A Helical Minibinder against a Coral Fibroblast Growth Factor

The target is a fibroblast growth factor from Scleractinia, the stony corals, and the binder is a 74-residue helical minibinder.

Target sequence: MISCNKSLTSRWGFYLQIDEQGNVHGVREKDDYCVFEMKTTDFAKVTIRGLQSNAYFAMNDRGNLYTTDTQNPSCIWKEIHHTDGYNYYESDQHNGFFLALKRRGDPKNGRETALGQVSCAFLVTTITHNAT

Starting binder sequence: MSISEEFSLLVKAIEKAYKKVKKNNTPENREELLKLAIALQKFLKKNPELETFKHSAVQFVKGDPEEFLDQYFQ

Here is the predicted structure of the unmutated complex.
């Protein structure tokens, strides 16, 4: 299996990031904390783990986007390719709560999200690297 | 219809058929899912730029269609 690492660019123009401390950001300049493993857990469902941070994006029942180093059901995202051409990531446990960044790059609460919002729209890029 | 719209519709149809097999794994439900997976495979062959969507459904239909059914519904 060829290893392919991915980055997610929000429709606002930010690279999605989990920093060294496990905090979620949108950043204008891509770094190693913007590289993710997206692993399929079921049809059209993925986990999203920062390679450097070793943390998973997760969503709780209050709509807080957080990260955790232990994979659990709160880390599962339904991957939706919408008719607008962007990918959206809806919490599998909490229908209607999307992975999102605000206009300034801060995490957006899932209670304020919906399919089709600019804040929830991402483009995914494969980063091919010949690691030894 | 745009390529994103056609892709989205195929993925939704597969998701529905996939859920049917998970709920009631009959030969009829498996055949419906298989036909839709083959339809997506053909669509990807016609539209190789769909690989750029980096969507997990593309991985679902790579390879032999009957083998992915066995992988997900043993």
């Amino acid at each position: 299996m060829i290893s392919c690492n991915k980055s997610l660019t929000s429709r606002w123009g930010f690279y999605l990031q989990i920093d060294e401390q496990g905090n979620v950001h949108g950043v204008r300049e891509k770094d190693d904390y913007c590289v993710f493993e997206m692993k399929t857990t079921d049809f059209a469902k993925v986990t999203i783990r920062g390679l450097q941070s070793n943390a998973y994006f997760a969503m709780n029942d209050r709509g807080n986007l957080y990260t955790t180093d232990t994979q659990n059901p709160s880390c599962i995202w339904k991957e939706i390719h919408h008719t607008d051409g962007y990918n959206y990531y809806e919490s599998d446990q909490h229908n209607g709560f999307f992975l999102a960044l605000k206009r300034r790059g801060d995490p957006k609460n899932g209670r304020e999200t919906a399919l089709g919002q600019v804040s929830c729209a991402f483009l995914v890029t494969t980063i091919t690297h010949n690691a030894t | 219809m745009s390529i994103s719209e056609e892709f989205s519709l195929l993925v939704k149809a597969i998701e529905k058929a996939y859920k049917k097999v998970k709920k009631n794994n009959t030969p009829e439900n498996r055949e419906e899912l298989l036909k839709l997976a083959i339809a997506l495979q053909k669509f990807l062959k016609k539209n190789p730029e769909l690989e750029t969507f980096k969507h997990s459904a593309v991985q679902f239909v790579k390879g032999d269609p009957e083998e992915f059914l066995d992988q997900y519904f043993q």

Structures and binding effects alike were computed with a predictive model, not measured, so whether any of these designs really binds is unknown.

The binder was first altered by T52→N/K54→G. T52, in helix 3, made only slight contact with the target's V124. K54, in the loop that follows, lay against V124 and T126 and hydrogen-bonded to T126. The predicted grip on the target was greatly tightened, and both mutations were carried into the reference. N52 touched V124 as lightly as before, while the backbone of G54 now hydrogen-bonded to the target's K6, and the binder's Q59 came to rest on I2. Glycine has no side chain, which may have let the loop's backbone approach K6, though the pair was not separated.

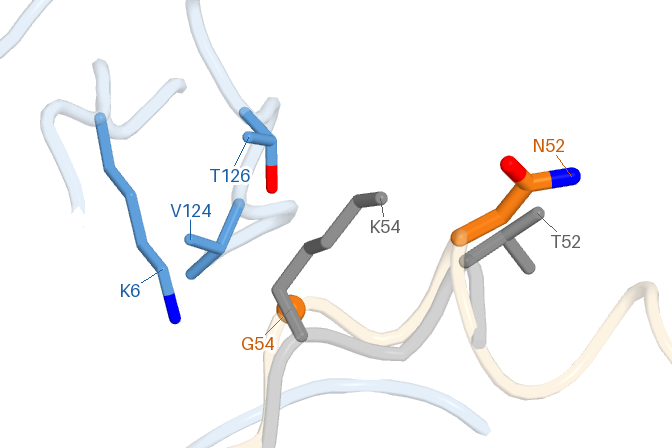
Close-up of K54→G and T52→N with target residues K6, V124 and T126; the old side chains are gray, the new ones orange and the target's residues blue. Each close-up shows one of several predicted models, with close polar atoms joined by dashes; the text goes by what most predictions agree on, which may be fewer bonds.

The next variant, F53→L/G54→K, returned the loop to its original lysine. F53, in helix 3, lay against the target's H81, and its backbone hydrogen-bonded to N87; G54 held K6 through its backbone. Against the target, this variant was predicted to perform far worse than the reference, which was kept. L53 still contacted H81 but lost the bond to N87, and K54 lay on V124 without the bond to K6. The loss of both backbone bonds probably contributed.

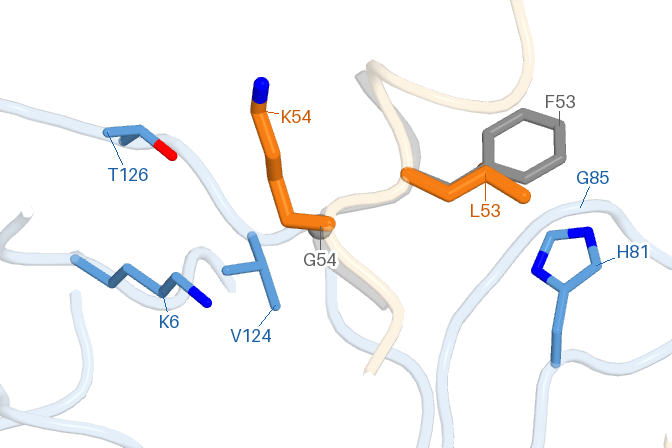
Close-up of G54→K and F53→L with target residues K6, H81, G85, V124 and T126.

E5→R/F53→Y on the binder came next. E5, in helix 1, packed against the target's T83, and F53 held H81 and N87 as described. Predicted binding was far down against the reference, which stayed in place. Yet R5 still lay on T83, and Y53 kept both the H81 contact and the backbone bond to N87. The contacts therefore do not explain the result; the reversal of charge at position 5 is one possible cause.

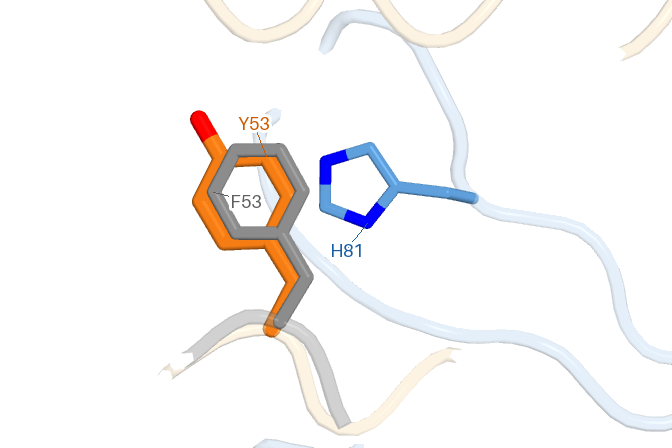
Close-up of F53→Y with target residue H81.

The variant E15→K/F60→Y changed two residues that both packed against the target's F43, E15 from helix 1 and F60 from helix 4. The bottom line was much poorer predicted binding, and neither mutation was kept. K15 remained on F43. Y60 reached I2 and T40 as well as F43 and hydrogen-bonded to the backbone of A44, while the binder's F68 also joined F43. More contact did not bring a better prediction, and the contacts give no reason why.

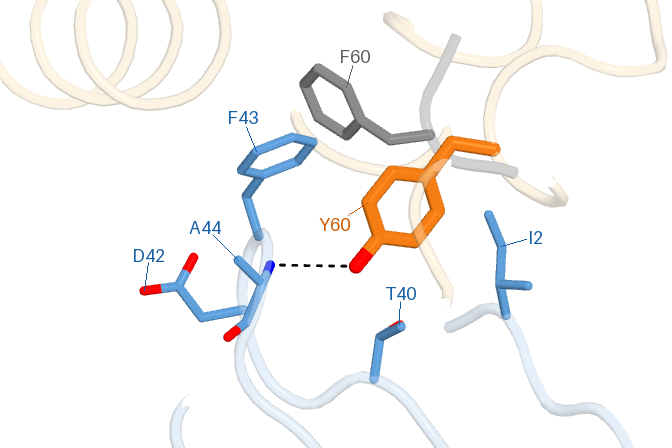
Close-up of F60→Y with target residues I2, T40, D42, F43 and A44.

The binder was then altered by Y18→R/F53→L. Y18, in helix 1, hydrogen-bonded to the target's D42 and packed on D42 and F43; F53 again supplied the H81 contact and the backbone bond to N87. The predicted grip was loosened, though not drastically, and the reference stood. R18 formed a salt bridge with D42 and still lay on F43, H55 gained contact with A44, and L53 kept H81 but lost N87. The new ion pair apparently did not make up for the aromatic side chains given up.

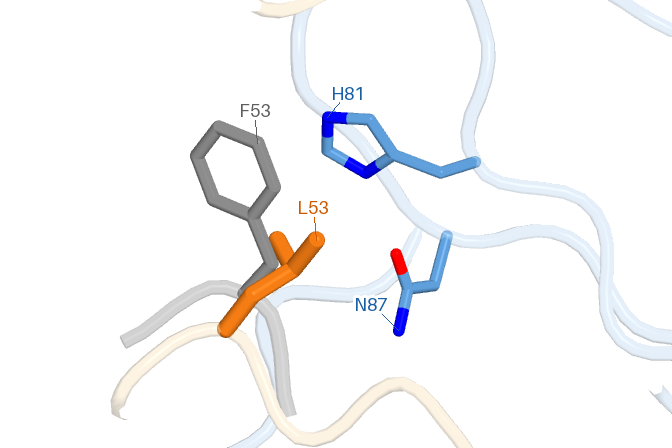
Close-up of F53→L with target residues H81 and N87.

In F7→T/Q59→M, the first mutation replaced a helix 1 phenylalanine that packed on the target's H81, and the second a helix 4 glutamine that lay on I2. Against the target, the variant was predicted to perform far worse than the reference, so both original residues stayed. The model did not place the altered interface reliably, which leaves the new contacts unknown. Threonine is smaller than phenylalanine and has no ring to set against H81, a likely part of the loss.

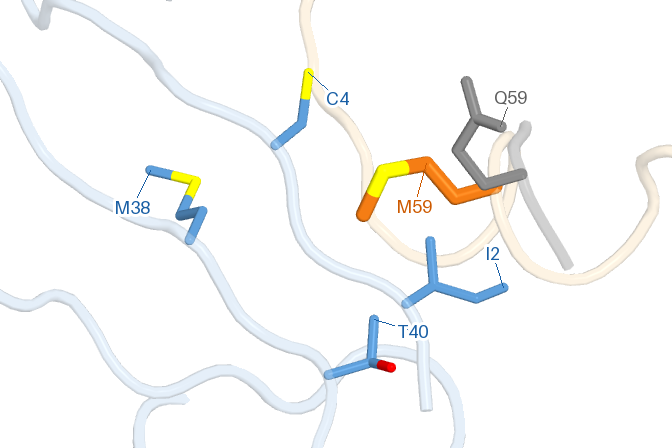
Close-up of Q59→M with target residues I2, C4, M38 and T40.

F53→D/Y72→T on the binder followed. F53 packed on H81 and bonded to N87 through its backbone, whereas Y72, in helix 5, only grazed the target's I2 and T40. Predicted binding was far down against the reference, which was retained. No trustworthy placement was obtained for either new side chain. Aspartate is small, charged and not aromatic, so it probably could not replace phenylalanine's packing on H81.

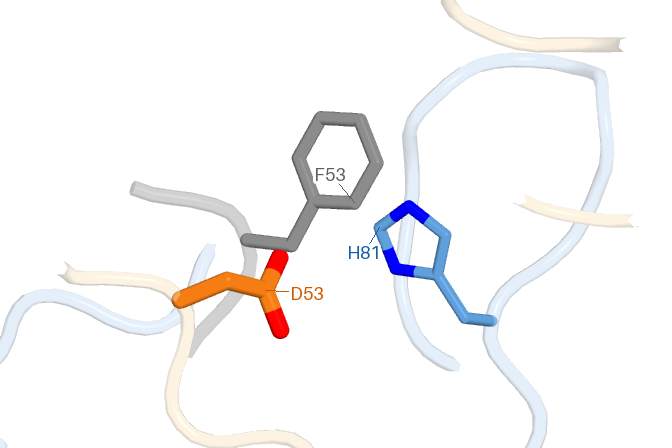
Close-up of F53→D with target residue H81.

The variant N52→W/S56→I paired helix 3 with helix 4. N52 brushed the target's V124, while S56 hydrogen-bonded to E79 through both its backbone and its side chain. The bottom line was much poorer predicted binding, and the reference was unchanged. The modelled position of this variant was too uncertain for its contacts to be read. Isoleucine's side chain cannot hydrogen-bond, so at least the side-chain link to E79 must have been lost.

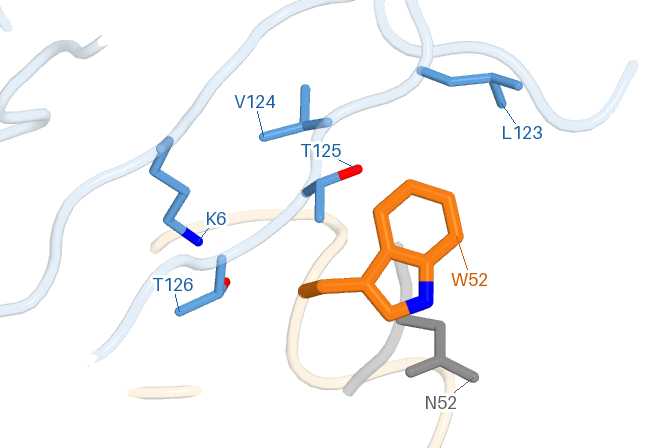
Close-up of N52→W with target residues K6, L123, V124, T125 and T126.

The binder was next altered by L44→I/H55→P. L44, in helix 2, had no lasting contact with the target. H55, in the loop before helix 4, packed on E79 and H81, and its side chain hydrogen-bonded to the backbone of E79. The predicted grip was greatly loosened, and neither mutation went forward. P55 touched only E79; elsewhere F53 gained L123, F60 gained T40, and Q59 lost I2. Proline's side chain cannot form the hydrogen bond that histidine made, a plausible source of the loss.

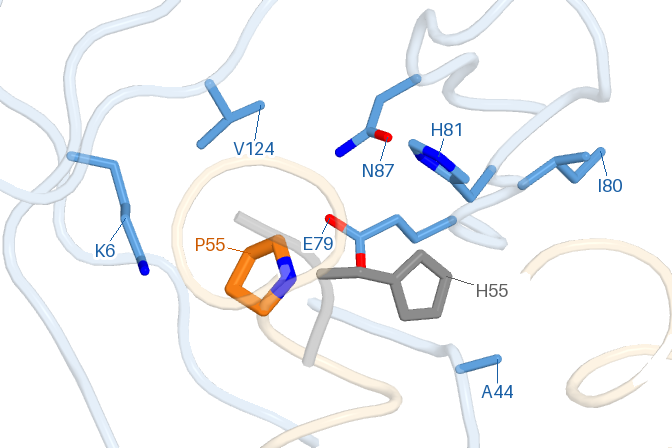
Close-up of H55→P with target residues K6, A44, E79, I80, H81, N87 and V124.

F7→Y/Y72→I returned to two positions already seen. F7 packed on the target's H81, and Y72 only lightly touched I2 and T40. Against the target, the variant was predicted to perform better than the reference, and it became the new one, with both mutations carried forward. Y7 still packed on H81, I72 had no steady contact, and the side chain of H55 added a hydrogen bond to the backbone of H81. Tyrosine kept an aromatic ring against H81, which may have helped, but the two mutations were not tested apart.

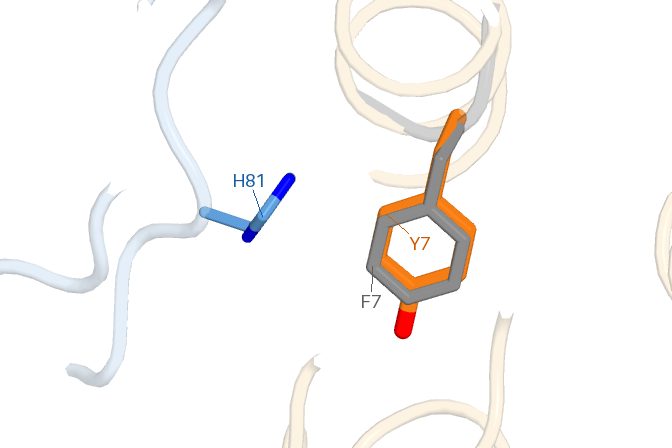
Close-up of F7→Y with target residue H81.

S8→A/G54→S on the binder was tried on this new reference. S8, in helix 1, hydrogen-bonded through its side chain to the backbone of H81, and G54 held K6 through its backbone. Predicted binding was far down, and the reference remained. A8 only skimmed H81 and T83. S54 reached K6 with its side chain, bonded to N87 through its backbone and packed on V124. Those new contacts evidently did not compensate, perhaps because alanine cannot form the hydrogen bond that S8 made.

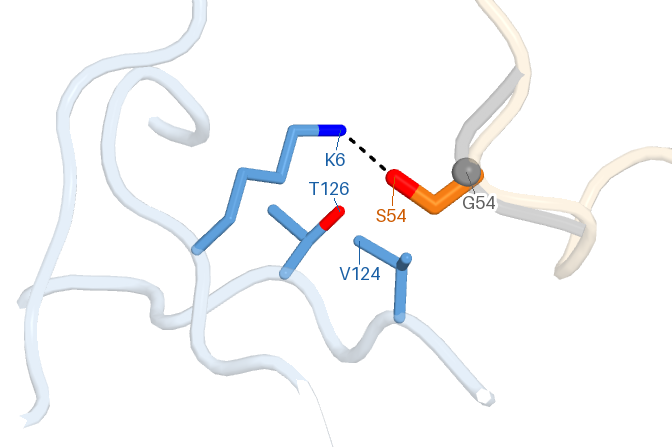
Close-up of G54→S with target residues K6, V124 and T126.

The variant G54→S/A57→Y again placed serine in the loop. G54 supplied the backbone bond to K6, and A57, in helix 4, packed against the target's F43. The bottom line was much poorer predicted binding, and both mutations were dropped. The model gave no dependable view of the new contacts. Tyrosine is far larger than alanine and may not have fitted beside F43.

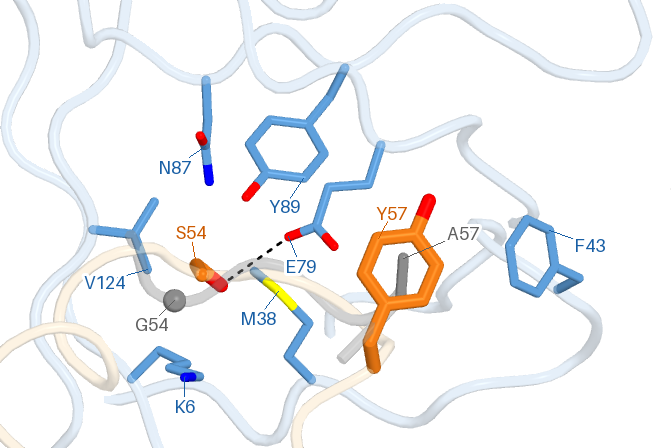
Close-up of G54→S and A57→Y with target residues K6, M38, F43, E79, N87, Y89 and V124.

The binder was then altered by S8→A/F53→Y. S8 provided the side-chain bond to the backbone of H81; F53 packed on H81 and bonded to N87 through its backbone. The predicted grip was greatly loosened, and the reference held. Y53 retained both of its predecessor's contacts, but A8 merely brushed H81 and T83. G54 lost K6 and H55 lost E79, while S56 gained T40 and A44. The missing S8 hydrogen bond is a likely contributor.

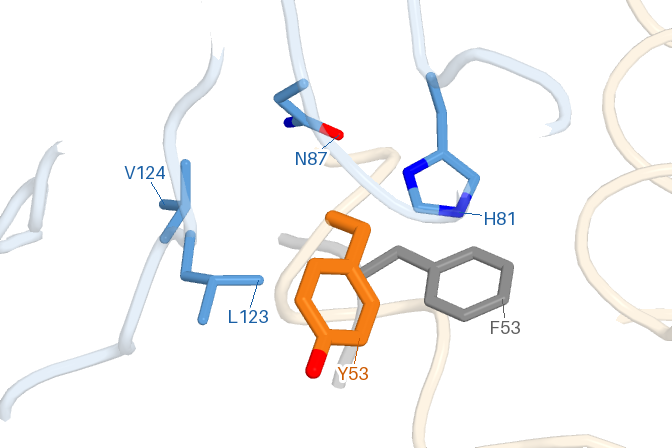
Close-up of F53→Y with target residues H81, N87, L123 and V124.

In F60→L/I72→Y, F60 packed on the target's T40 and F43, and I72 had no steady contact. Against the target, the variant was predicted to perform far worse than the reference, and neither mutation was adopted. The new contacts could not be assigned with confidence. Leucine is greasy but lacks phenylalanine's ring, which may have weakened the packing on F43.

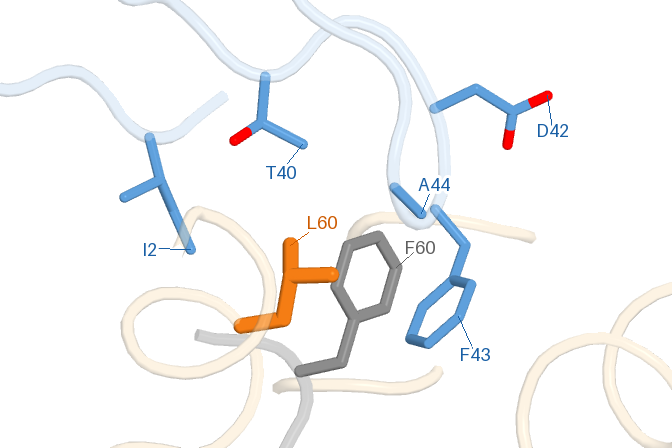
Close-up of F60→L with target residues I2, T40, D42, F43 and A44.

Q59→E/I72→Y on the binder began from a glutamine that only grazed the target's I2 and an isoleucine without steady contact. Predicted binding was down against the reference, by a moderate margin, and the reference stayed. E59 hydrogen-bonded to T40, and Y72 lightly touched T40 and D42. These gains do not explain the poorer prediction.

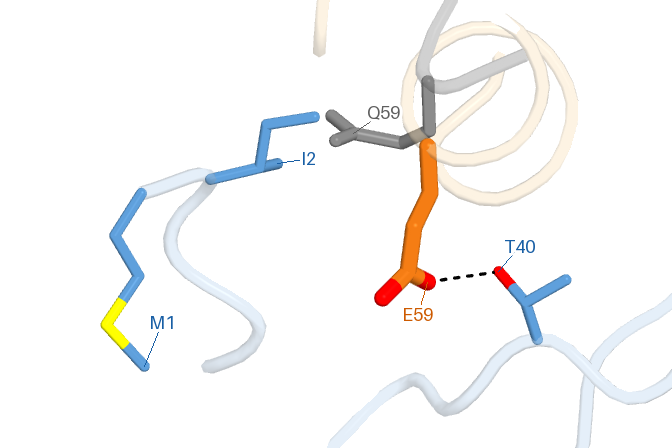
Close-up of Q59→E with target residues M1, I2 and T40.

The variant S8→A/F60→L combined two mutations already met in other pairs. S8 hydrogen-bonded to the backbone of H81, and F60 packed on T40 and F43. The bottom line was much poorer predicted binding, and both original residues were kept. The variant's own contacts were not modelled with confidence. Alanine's inability to replace the serine bond is again a reasonable partial explanation.

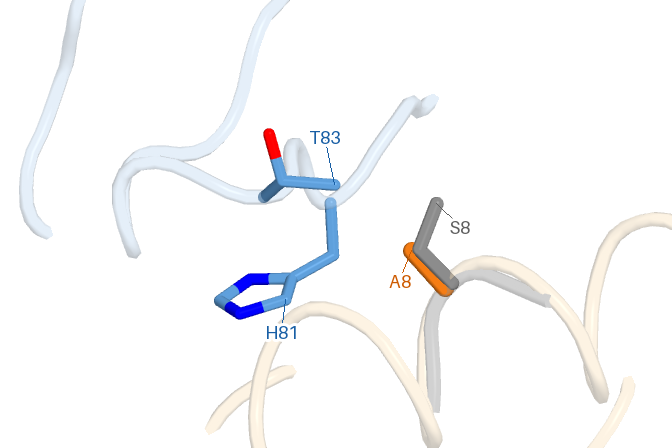
Close-up of S8→A, with the variant laid onto the earlier design's pose, and target residues H81 and T83.

The binder was altered by E5→A/E15→K, both in helix 1, where E5 packed on the target's T83 and E15 on F43. The predicted grip was greatly loosened, and the reference was not replaced. A5 still lay on T83 and K15 on F43, so the listed contacts do not account for the change. Both mutations removed a negative charge, which may matter here.

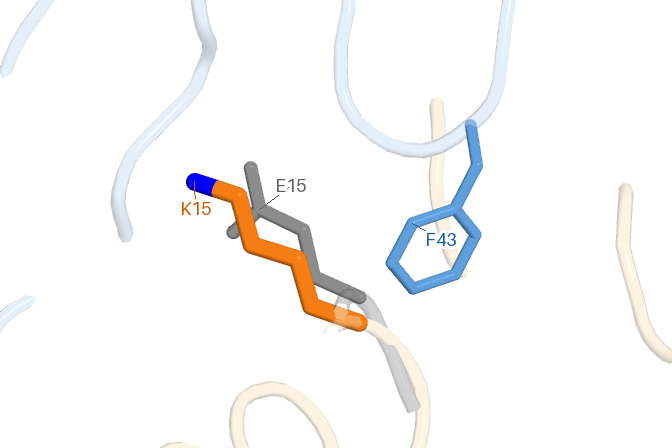
Close-up of E15→K with target residue F43.

In N52→Q/F53→L, N52 lightly touched V124, while F53 packed on H81 and bonded to N87 through its backbone. Against the target, the variant was predicted to perform far worse than the reference, and neither mutation was kept. Q52 grazed T126 instead of V124, and L53 kept H81 but not N87. The loss of the aromatic ring and of the N87 bond probably contributed.

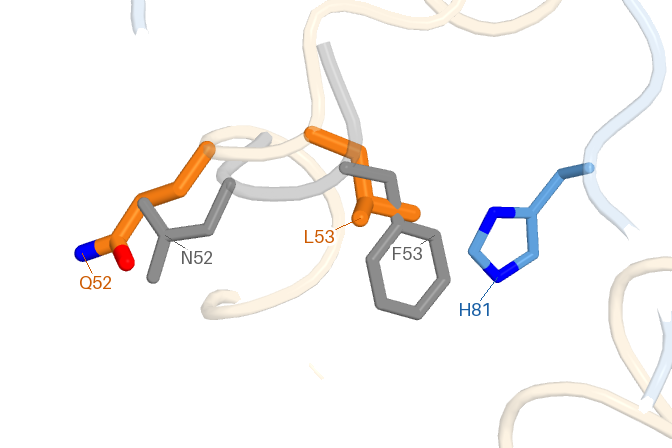
Close-up of F53→L and N52→Q with target residue H81.

The overall best was therefore the variant that introduced F7→Y/Y72→I, on top of T52→N/K54→G. It was predicted to bind far better than the starting design.

Final binder sequence: MSISEEYSLLVKAIEKAYKKVKKNNTPENREELLKLAIALQKFLKKNPELENFGHSAVQFVKGDPEEFLDQIFQ

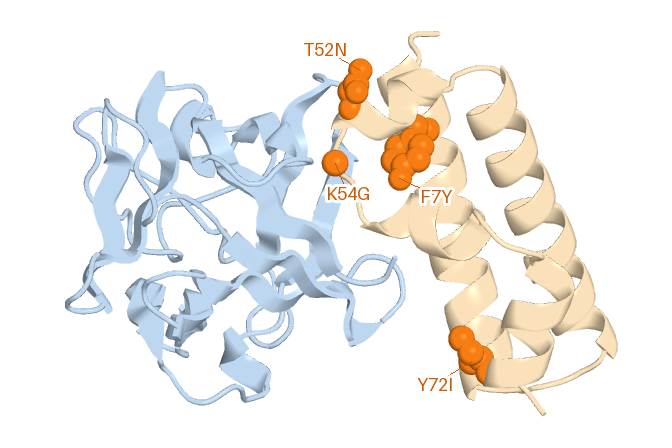
The whole final complex, with the target pale blue, the binder pale orange and the side chains that differ from the start shown as orange spheres.

The predictions favor a binder that surrounds the target's H81 with aromatic and hydrogen-bonding side chains. Position 7 wants an aromatic ring: tyrosine was accepted and threonine was not. Position 53 wants phenylalanine, since every variant with leucine, tyrosine or aspartate there ranked lower, though always alongside a second mutation. Serine at 8 and histidine at 55 supply hydrogen bonds that alanine and proline cannot. Serine at 56 does the same for E79.

The target's F43 wants a snug, mostly greasy surface, formed by V11, I14, A57 and F60. Tyrosine at 57, and leucine or tyrosine at 60, came with poorer predictions. D42 is met by Y18 and K22; arginine at 18 also paired with D42, but in a variant that ranked lower. V11, I14, K22 and S4, which bonds to H81, were never changed, so their importance is inferred from contacts alone.

Near K6, glycine at 54 is favored, and lysine and serine both appeared in weaker variants. The glutamates at 5 and 15 are best left acidic, although the contacts do not show why. What to avoid, then, is trading away the rings that face H81 and F43, removing the small hydrogen-bonding residues, or filling the loop at 54. Extra contacts alone are a poor guide, as several variants gained them and were still predicted to bind less well. Because the mutations came in pairs, each of these lessons is a preference and not a proven rule.